# Mutational analysis of a minibinder against an MPN domain-containing protein

Target, an MPN domain-containing protein from Gammaproteobacteria: MPASSITLPSSLIKRLLEAALATPDAEVCGLIGHRPETGYEVYPVANIARHPRSRFELDPAGQIEAMRRMRENGEALFAIYHSHPDAPARPSAIDIEQASYPEVLNLIISLQQRDAPGIRGWWLAGDGAEEAEIVIADNAEPSHSGDNRTRLPRRRRGSQ

Starting design, a 63-residue minibinder: MDKYEELLDEILEAAEESGGDEEDFRKRFVRLIRRFQRKHGLPILEVIAAILDVLDDRLDRAR

Structure prediction before any mutation:
């Protein structure tokens, strides 16, 4: 069973929400690469579905280009994302039916409430969906001025 | 594995036939991927990952 709780940086969440809000009339989609040393990278991919308000289909040319860049950057494929302009952050029956890579996290952004967009994570298999709890970390600013050694950030408050 | 080797060969042939016309190659590439995906009932991300694995392996052997 894949992980039931996944901690993601707030900077990634903000980038995904901004991408969805920039094109609120259509499902945006793409891929996310991850490398522990550098973090997450978002690779937007054109949605080539015939009815893009309620469907998504990642352009295959964009998908291979994104995955090629991930390999160049030493990243692994972490997640697929897409947005729902008018639906909750849950996979549709079509999302489940068309999902077929069970070890890849699916992040769904909902703009059903434009003032309060949401994001939820899902593991999709051919027979259903299991939600992954997304825990948002507030320590995602890696480019602080100062001397960087290869040390994990400490979880402390009161000293900024 | 043999099917991914064959697909990569078809992709490389499409690239050659397109003669540097990127839009023509993109159309041929998408058609090949969709046909392969439909024929084998495989997710596109798995197909793409396998193609890239085959390509990387060929590049390693060419050294």
């Amino acid at each position: 069973m894949p992980a039931s709780s996944i901690t993601l940086p707030s900077s990634l969440i903000k980038r995904l929400l901004e991408a969805a809000l920039a094109t609120p009339d259509a499902e945006v989609c793409g891929l996310i690469g991850h490398r522990p040393e550098t973090g997450y990278e978002v690779y937007p991919v054109a949605n080539i579905a015939r009815h893009p308000r309620s469907r998504f289909e990642l352009d295959p040319a964009g998908q291979i280009e994104a995955m090629r860049r991930m390999r160049e950057n030493g990243e692994a494929l972490f997640a697929i994302y897409h947005s729902h302009p008018d639906a909750p952050a849950r996979p549709s029956a079509i999302d489940i039916e068309q999902a077929s890579y069970p070890e890849v996290l699916n992040l769904i952004i909902s703009l059903q409430q434009r003032d309060a967009p949401g994001i939820r994570g899902w593991w999709l298999a051919g027979d259903g969906a299991e939600e992954a709890e997304i825990v948002i970390a507030d320590n995602a600013e890696p480019s602080h001025s100062g001397d960087n050694r290869t040390r994990l950030p400490r979880r402390r408050r009161g000293s900024q | 594995m043999d099917k991914y080797e064959e697909l990569l060969d078809e992709i490389l042939e499409a690239a050659e036939e397109s003669g540097g016309d990127e839009e023509d190659f993109r159309k041929r590439f998408v058609r090949l991927i969709r046909r392969f995906q439909r024929k084998h009932g495989l997710p596109i991300l798995e197909v793409i990952a396998a193609i890239l694995d085959v390509l990387d392996d060929r590049l390693d052997r060419a050294r």

The site centers on a target helix that presents nonpolar Pro60, Ala61, Ile64 and Met67 alongside Gln63, Arg68 and Arg71. Target loops add Glu57 to Asp59, Ser100 and Tyr101, and strand residues Leu77 and Ile80 extend the nonpolar surface. The binder faces this site with helices 2 and 3 and the loop between them. All structures and binding effects described here are computed rather than measured.

## Helix 2 and the connecting loop

Val30Phe enlarges a binder residue in helix 2 that rests on target Pro60. Due to this mutation, the predicted interaction is undermined. The mutant has no reliable placement on the target, perhaps because the aromatic ring is too bulky to fit against the rigid proline.

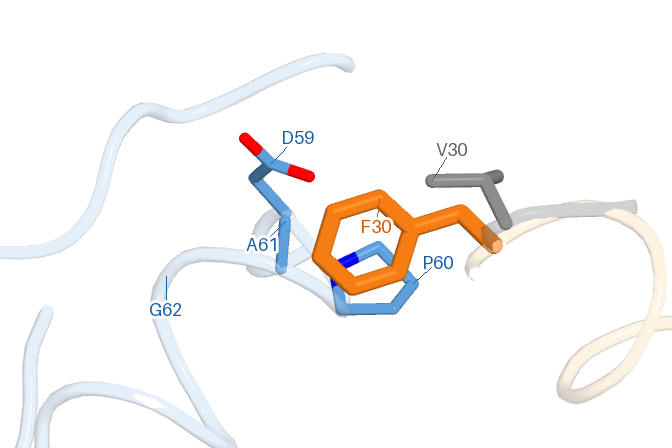
Val30Phe, with the old side chain in gray, the new one in orange, and target Asp59 to Gly62 in blue. Throughout, dashed lines are the polar contacts of just the one model drawn; the description keeps to bonds found in a majority of the models.

Pro43Glu/Leu52Arg alters the loop proline beside target Ser100 and a helix 3 leucine lying against target Ile64, Met67, Arg68 and Arg71. The mutant's modeled grip on the target loosens. No clear binding mode emerges; plausibly, the new arginine sacrifices nonpolar packing and is repelled by the target arginines.

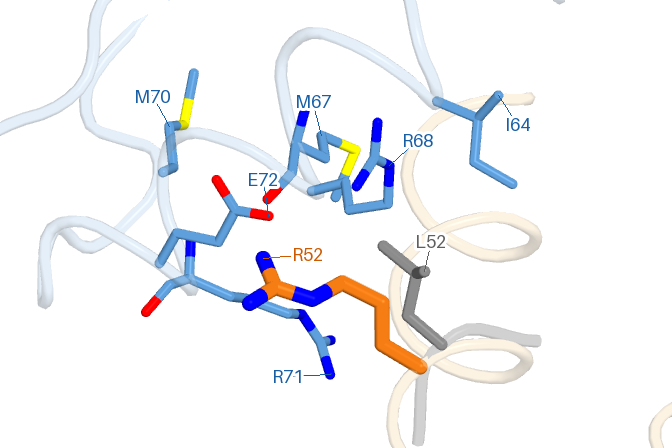
Leu52Arg overlaid on the earlier complex, near target Ile64, Met67, Arg68 and Arg71.

Pro43Gln/Ala49Ser replaces the same proline and an alanine that has a backbone hydrogen bond to target Arg71. When modeled, this pair appears to impair binding. The bound geometry is uncertain, though removing the proline may leave the loop too flexible.

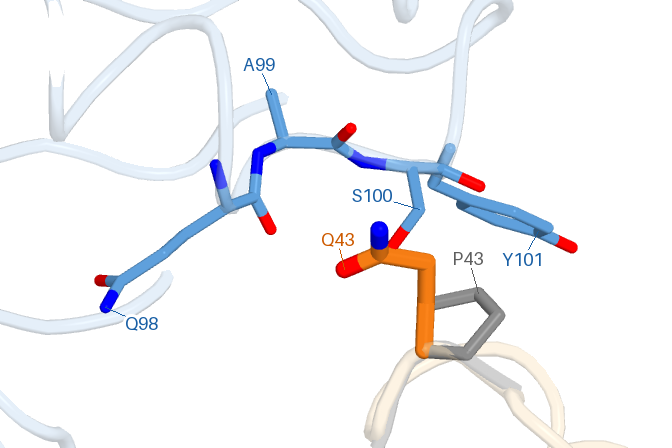
Pro43Gln overlaid on the earlier complex, beside target Gln98 to Tyr101.

## Helix 3 and the preceding loop

Leu45Trp/Asp56Ala changes a leucine nestled among target Leu31, Leu77, Ile80 and Tyr101, and an aspartate salt-bridged to target Arg71. The mutant is dropped, as it is predicted to bind worse. It cannot be positioned with confidence. Tryptophan may overfill the pocket, and alanine cannot keep the salt bridge.

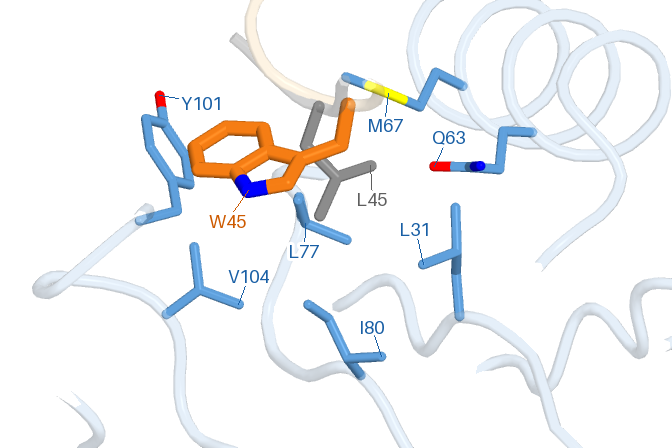
Leu45Trp overlaid on the earlier complex, among target Leu31, Leu77, Ile80 and Tyr101.

Leu45Ile/Asp53Leu reshapes that pocket residue and removes the other aspartate paired with target Arg71. When these mutations are introduced, predicted binding is weakened. The complex is poorly defined, and either isoleucine's branching near the backbone or the lost charge pair could be responsible.

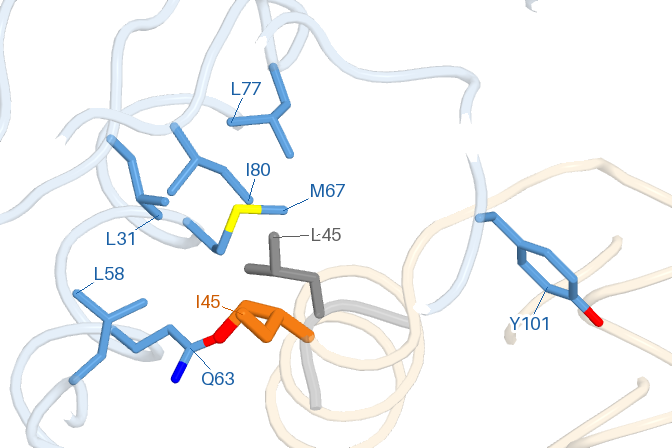
Leu45Ile among target Leu31, Met67, Leu77, Ile80 and Tyr101.

Pro43Leu changes only the proline that contacts target Ser100. Due to this mutation, the computed interaction is undermined, and no dependable bound arrangement is found. Charged, polar and nonpolar replacements have now all appeared in poorer mutants, suggesting that proline's backbone constraint matters, although only leucine is tested alone.

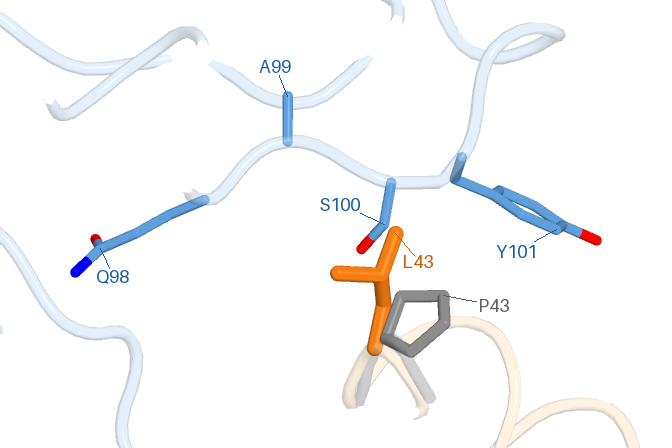
Pro43Leu overlaid on the earlier complex, beside target Ser100 and Tyr101.

Glu46Ile/Asp53Glu replaces a glutamate that grazes target Tyr101 and lengthens an acidic partner of target Arg71. The predicted grip loosens, so the starting design remains the best so far. The new contacts are unresolved; an exposed isoleucine or a misaligned salt bridge might account for the loss.

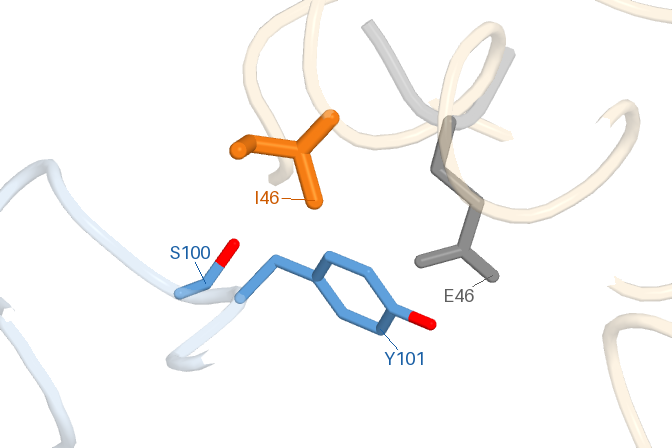
Glu46Ile beside target Ser100 and Tyr101.

## The ends and flank of helix 3

Ile44Gln/Asp56Phe changes an isoleucine lying on target Pro60 and Gln63, and an aspartate paired with target Arg71. In the model, the pair appears to enhance binding greatly, and it is carried forward as the best design so far. Binder Gln44 still touches target Pro60 and forms hydrogen bonds to target Gln63 and the Leu58 backbone. Binder Phe56 lies against target Arg68 and Arg71, while binder Leu45 and Ile48 gain contacts with target Met67 and Pro60, respectively. The amide probably satisfies polar groups that isoleucine cannot, and the ring may suit the long arginine side chains, but neither effect is isolated.

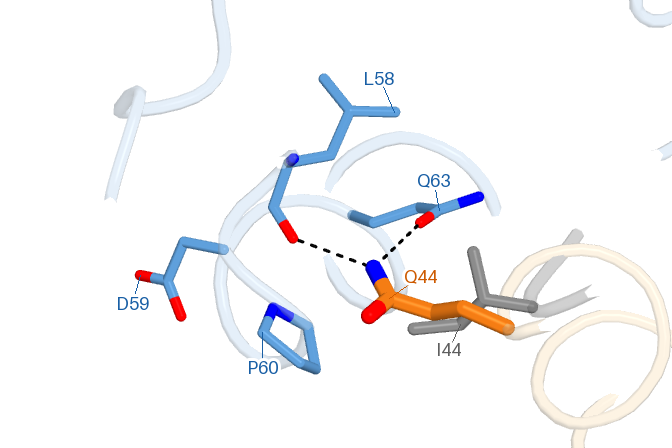
Ile44Gln with target Leu58, Asp59, Pro60 and Gln63.

Glu46Leu, made in this new background, replaces the glutamate at the edge of target Tyr101. The mutant is rejected, with far worse predicted binding. The leucine only brushes target Ser100, and binder Leu52 loses contact with target Arg68. These small shifts hardly explain so large a loss, though a peripheral position may prefer a polar residue.

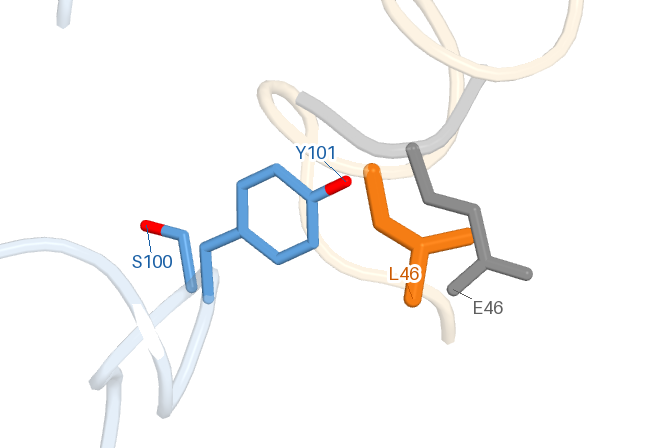
Glu46Leu beside target Ser100 and Tyr101.

## The face over the target helix

Phe29Val/Ile48Val shrinks two binder residues: the phenylalanine covers target Pro60, Ala61 and Ile64, and the isoleucine meets target Pro60, Gln63, Ile64 and Met67. When the pair enters the best design so far, modeled binding is weakened. Binder Val29 scarcely reaches target Ile64, binder Val48 loses target Pro60, and a salt bridge from binder Arg26 to target Asp59 disappears. The valines probably underfill the interface.

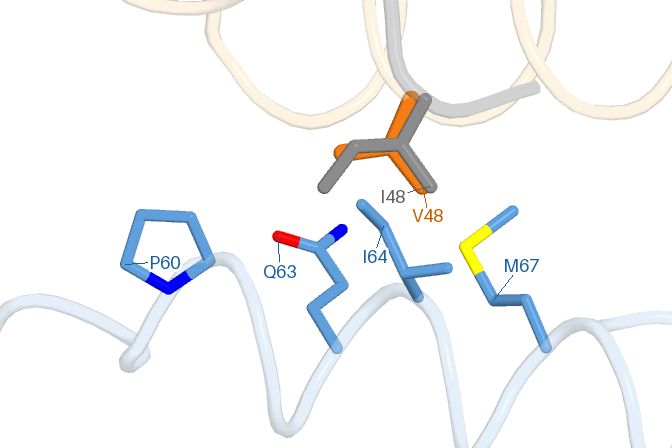
Ile48Val against target Pro60, Gln63, Ile64 and Met67.

Gln37Lys/Phe56Asp changes a glutamine with no lasting target contact and reverts the phenylalanine on target Arg68 and Arg71. The predicted interaction is essentially undisturbed, and the mutant is not retained. Binder Lys37 and Asp56 form salt bridges with target Glu57 and Arg71, respectively, and binder Val30 and Arg34 gain contacts with the target's own Ile48. This hints that binder Gln44 supplies much of the earlier gain, although the lysine could be offsetting the lost ring.

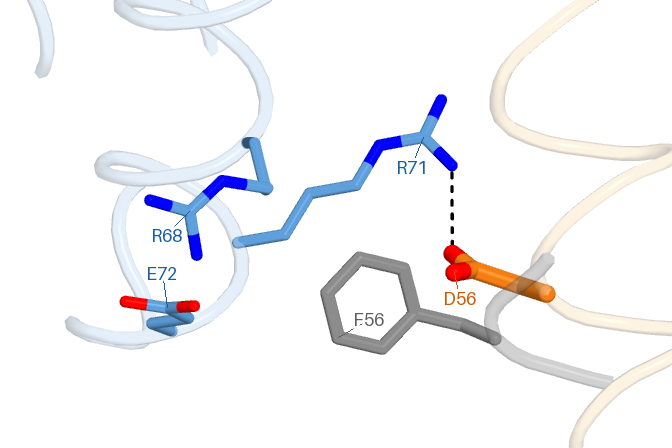
Phe56Asp beside target Arg68, Arg71 and Glu72.

Ile33Thr/Ile48Thr replaces two isoleucines that touch target Pro60, the second also meeting target Gln63, Ile64 and Met67. The computed grip loosens sharply, leaving no trustworthy model of the complex. Smaller, hydroxyl-bearing side chains are probably a poor match for this largely nonpolar surface.

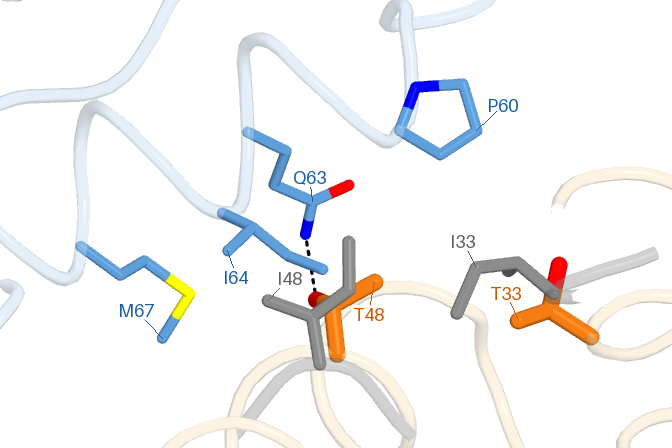
Ile33Thr/Ile48Thr with target Pro60, Gln63, Ile64 and Met67.

Ala49Ser/Leu52Pro alters two residues with backbone hydrogen bonds to target Arg71; the leucine also covers target Ile64, Met67 and Arg68. As modeled, the combination appears to impair binding severely. No convincing placement results. Proline lacks the amide hydrogen that a helix needs and likely distorts helix 3, though serine may contribute.

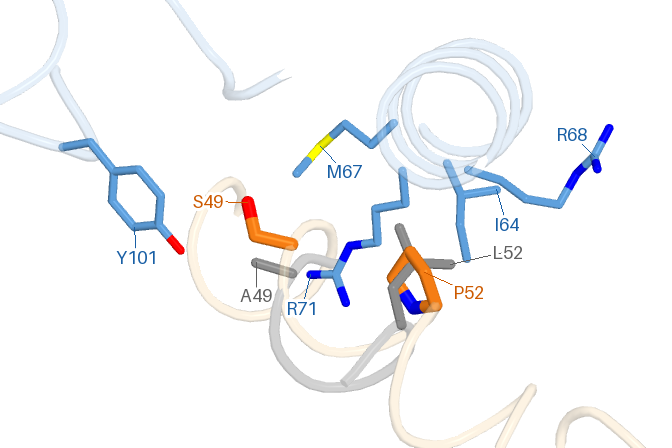
Ala49Ser/Leu52Pro overlaid on the earlier complex, near target Ile64, Met67 and Arg71.

## Polar contacts around the target helix

Arg26Tyr/Gln44Lys replaces the arginine paired with target Asp59 and the glutamine hydrogen-bonded to target Leu58 and Gln63. The mutant is discarded, since it is expected to bind far worse. Its position on the target is unclear. Tyrosine cannot form the salt bridge, and lysine cannot both donate and accept hydrogen bonds as glutamine does, so both changes may be costly.

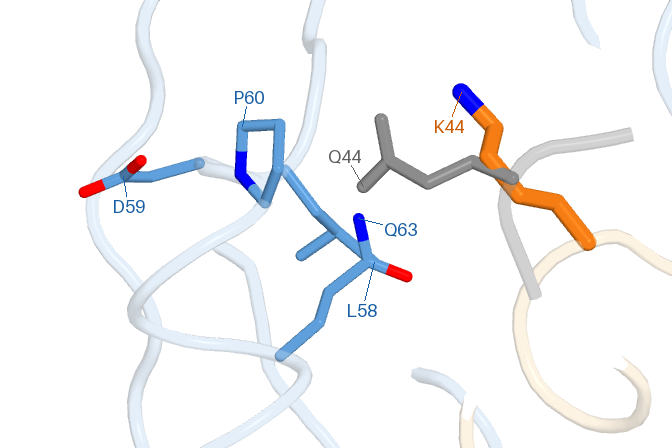
Gln44Lys with target Leu58, Asp59, Pro60 and Gln63.

Ala49Glu extends the alanine whose contact is a backbone hydrogen bond to target Arg71. When it is introduced into the best design so far, predicted binding is improved, and the mutation is carried forward. The glutamate keeps that bond and reaches target Met67, while binder Arg26 picks up contact with target Ala61. Added packing by the longer side chain is the likely benefit, as no new salt bridge appears.

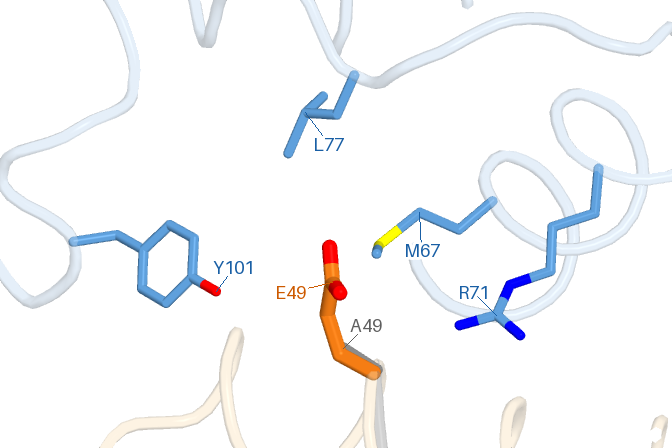
Ala49Glu among target Met67, Arg71, Leu77 and Tyr101.

## Packing from target Ile64 to Glu72

Ile51Val/Leu52Val shortens two residues resting on target Ile64, the leucine also spanning target Met67, Arg68 and Arg71. Due to these mutations, the modeled interaction is strongly undermined. Binder Val51 only skims target Ile64, and binder Val52 keeps just target Ile64 and Arg71. Binder Glu49 trades its bond to target Arg71 for contacts with target Tyr101, which apparently cannot make up for the thinner packing.

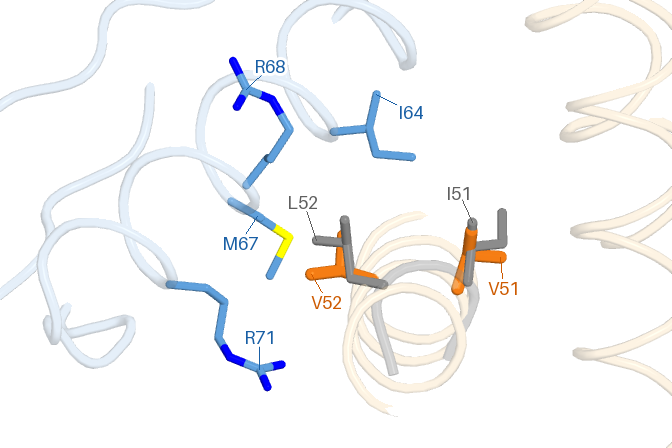
Ile51Val/Leu52Val against target Ile64, Met67, Arg68 and Arg71.

Asp9Asn/Phe29Val changes a helix 1 aspartate without persistent target contacts and the ring covering target Pro60, Ala61 and Ile64. The predicted grip loosens. Binder Asn9 stays out of contact, and binder Val29 again hardly reaches target Ile64. Binder Arg26 loses target Asp59 and Ala61, and binder Ile48 loses target Pro60. The missing ring is the probable cause, and it may also support neighboring contacts.

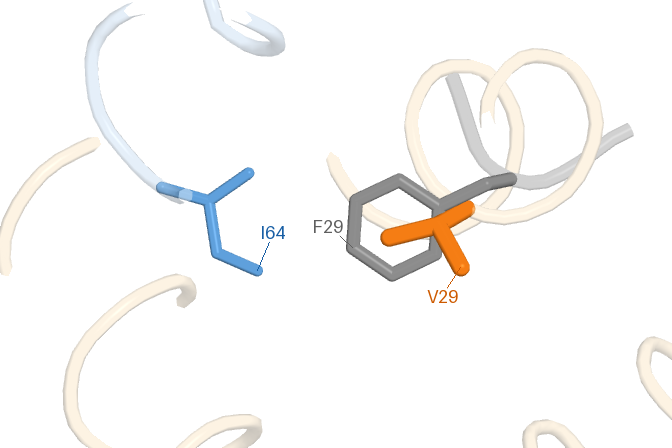
Phe29Val near target Ile64, with the earlier binder overlaid on the new complex.

Ile48Met/Phe56His replaces the isoleucine on target Pro60, Gln63, Ile64 and Met67, and the phenylalanine now touching target Arg68, Arg71 and Glu72. In the model, the pair appears to impair binding. Methionine keeps the same partners, whereas histidine makes no stable contact. The lost ring packing may explain the result, but methionine's flexibility could also carry a cost.

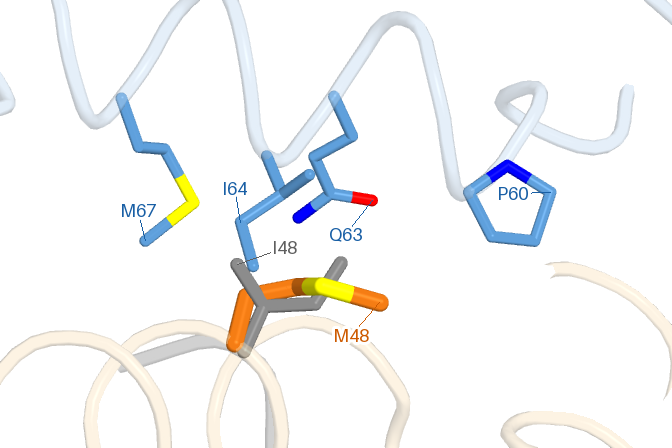
Ile48Met against target Pro60, Gln63, Ile64 and Met67.

## The whole interface

The best design overall is Ile44Gln/Ala49Glu/Asp56Phe. It has a confidently modeled interface and is predicted to bind far better than the starting design.

Final sequence: MDKYEELLDEILEAAEESGGDEEDFRKRFVRLIRRFQRKHGLPQLEVIEAILDVLFDRLDRAR

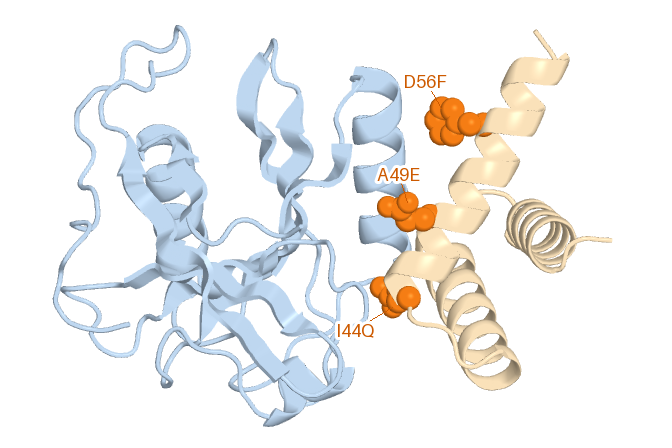
The final complex, with the target in pale blue, the binder in pale orange, and side chains that differ from the start as orange spheres.

The predictions favor a binder that covers target Pro60, Ile64 and Met67 with large nonpolar side chains, here binder Phe29, Ile33, Ile48, Ile51 and Leu52. Beside them, they favor a compact Val30, proline at loop position 43, and Leu45 reaching toward target Leu77 and Tyr101. Many of these preferences rest on paired mutations and are tentative for any single position.

Around this core, the favored binder has Gln44 hydrogen-bonding to target Leu58 and Gln63, Glu49 lying on target Met67, and glutamate at peripheral position 46. Binder Arg26, Arg34 and Asp53 pair with target Asp59, Glu57 and Arg71, respectively. Position 56 appears best when it engages target Arg71, through phenylalanine or, alongside binder Lys37, aspartate. The predictions argue against smaller or polar core residues, aromatic bulk at positions 30 and 45, nonpolar residues at 46, and arginine or proline at 52.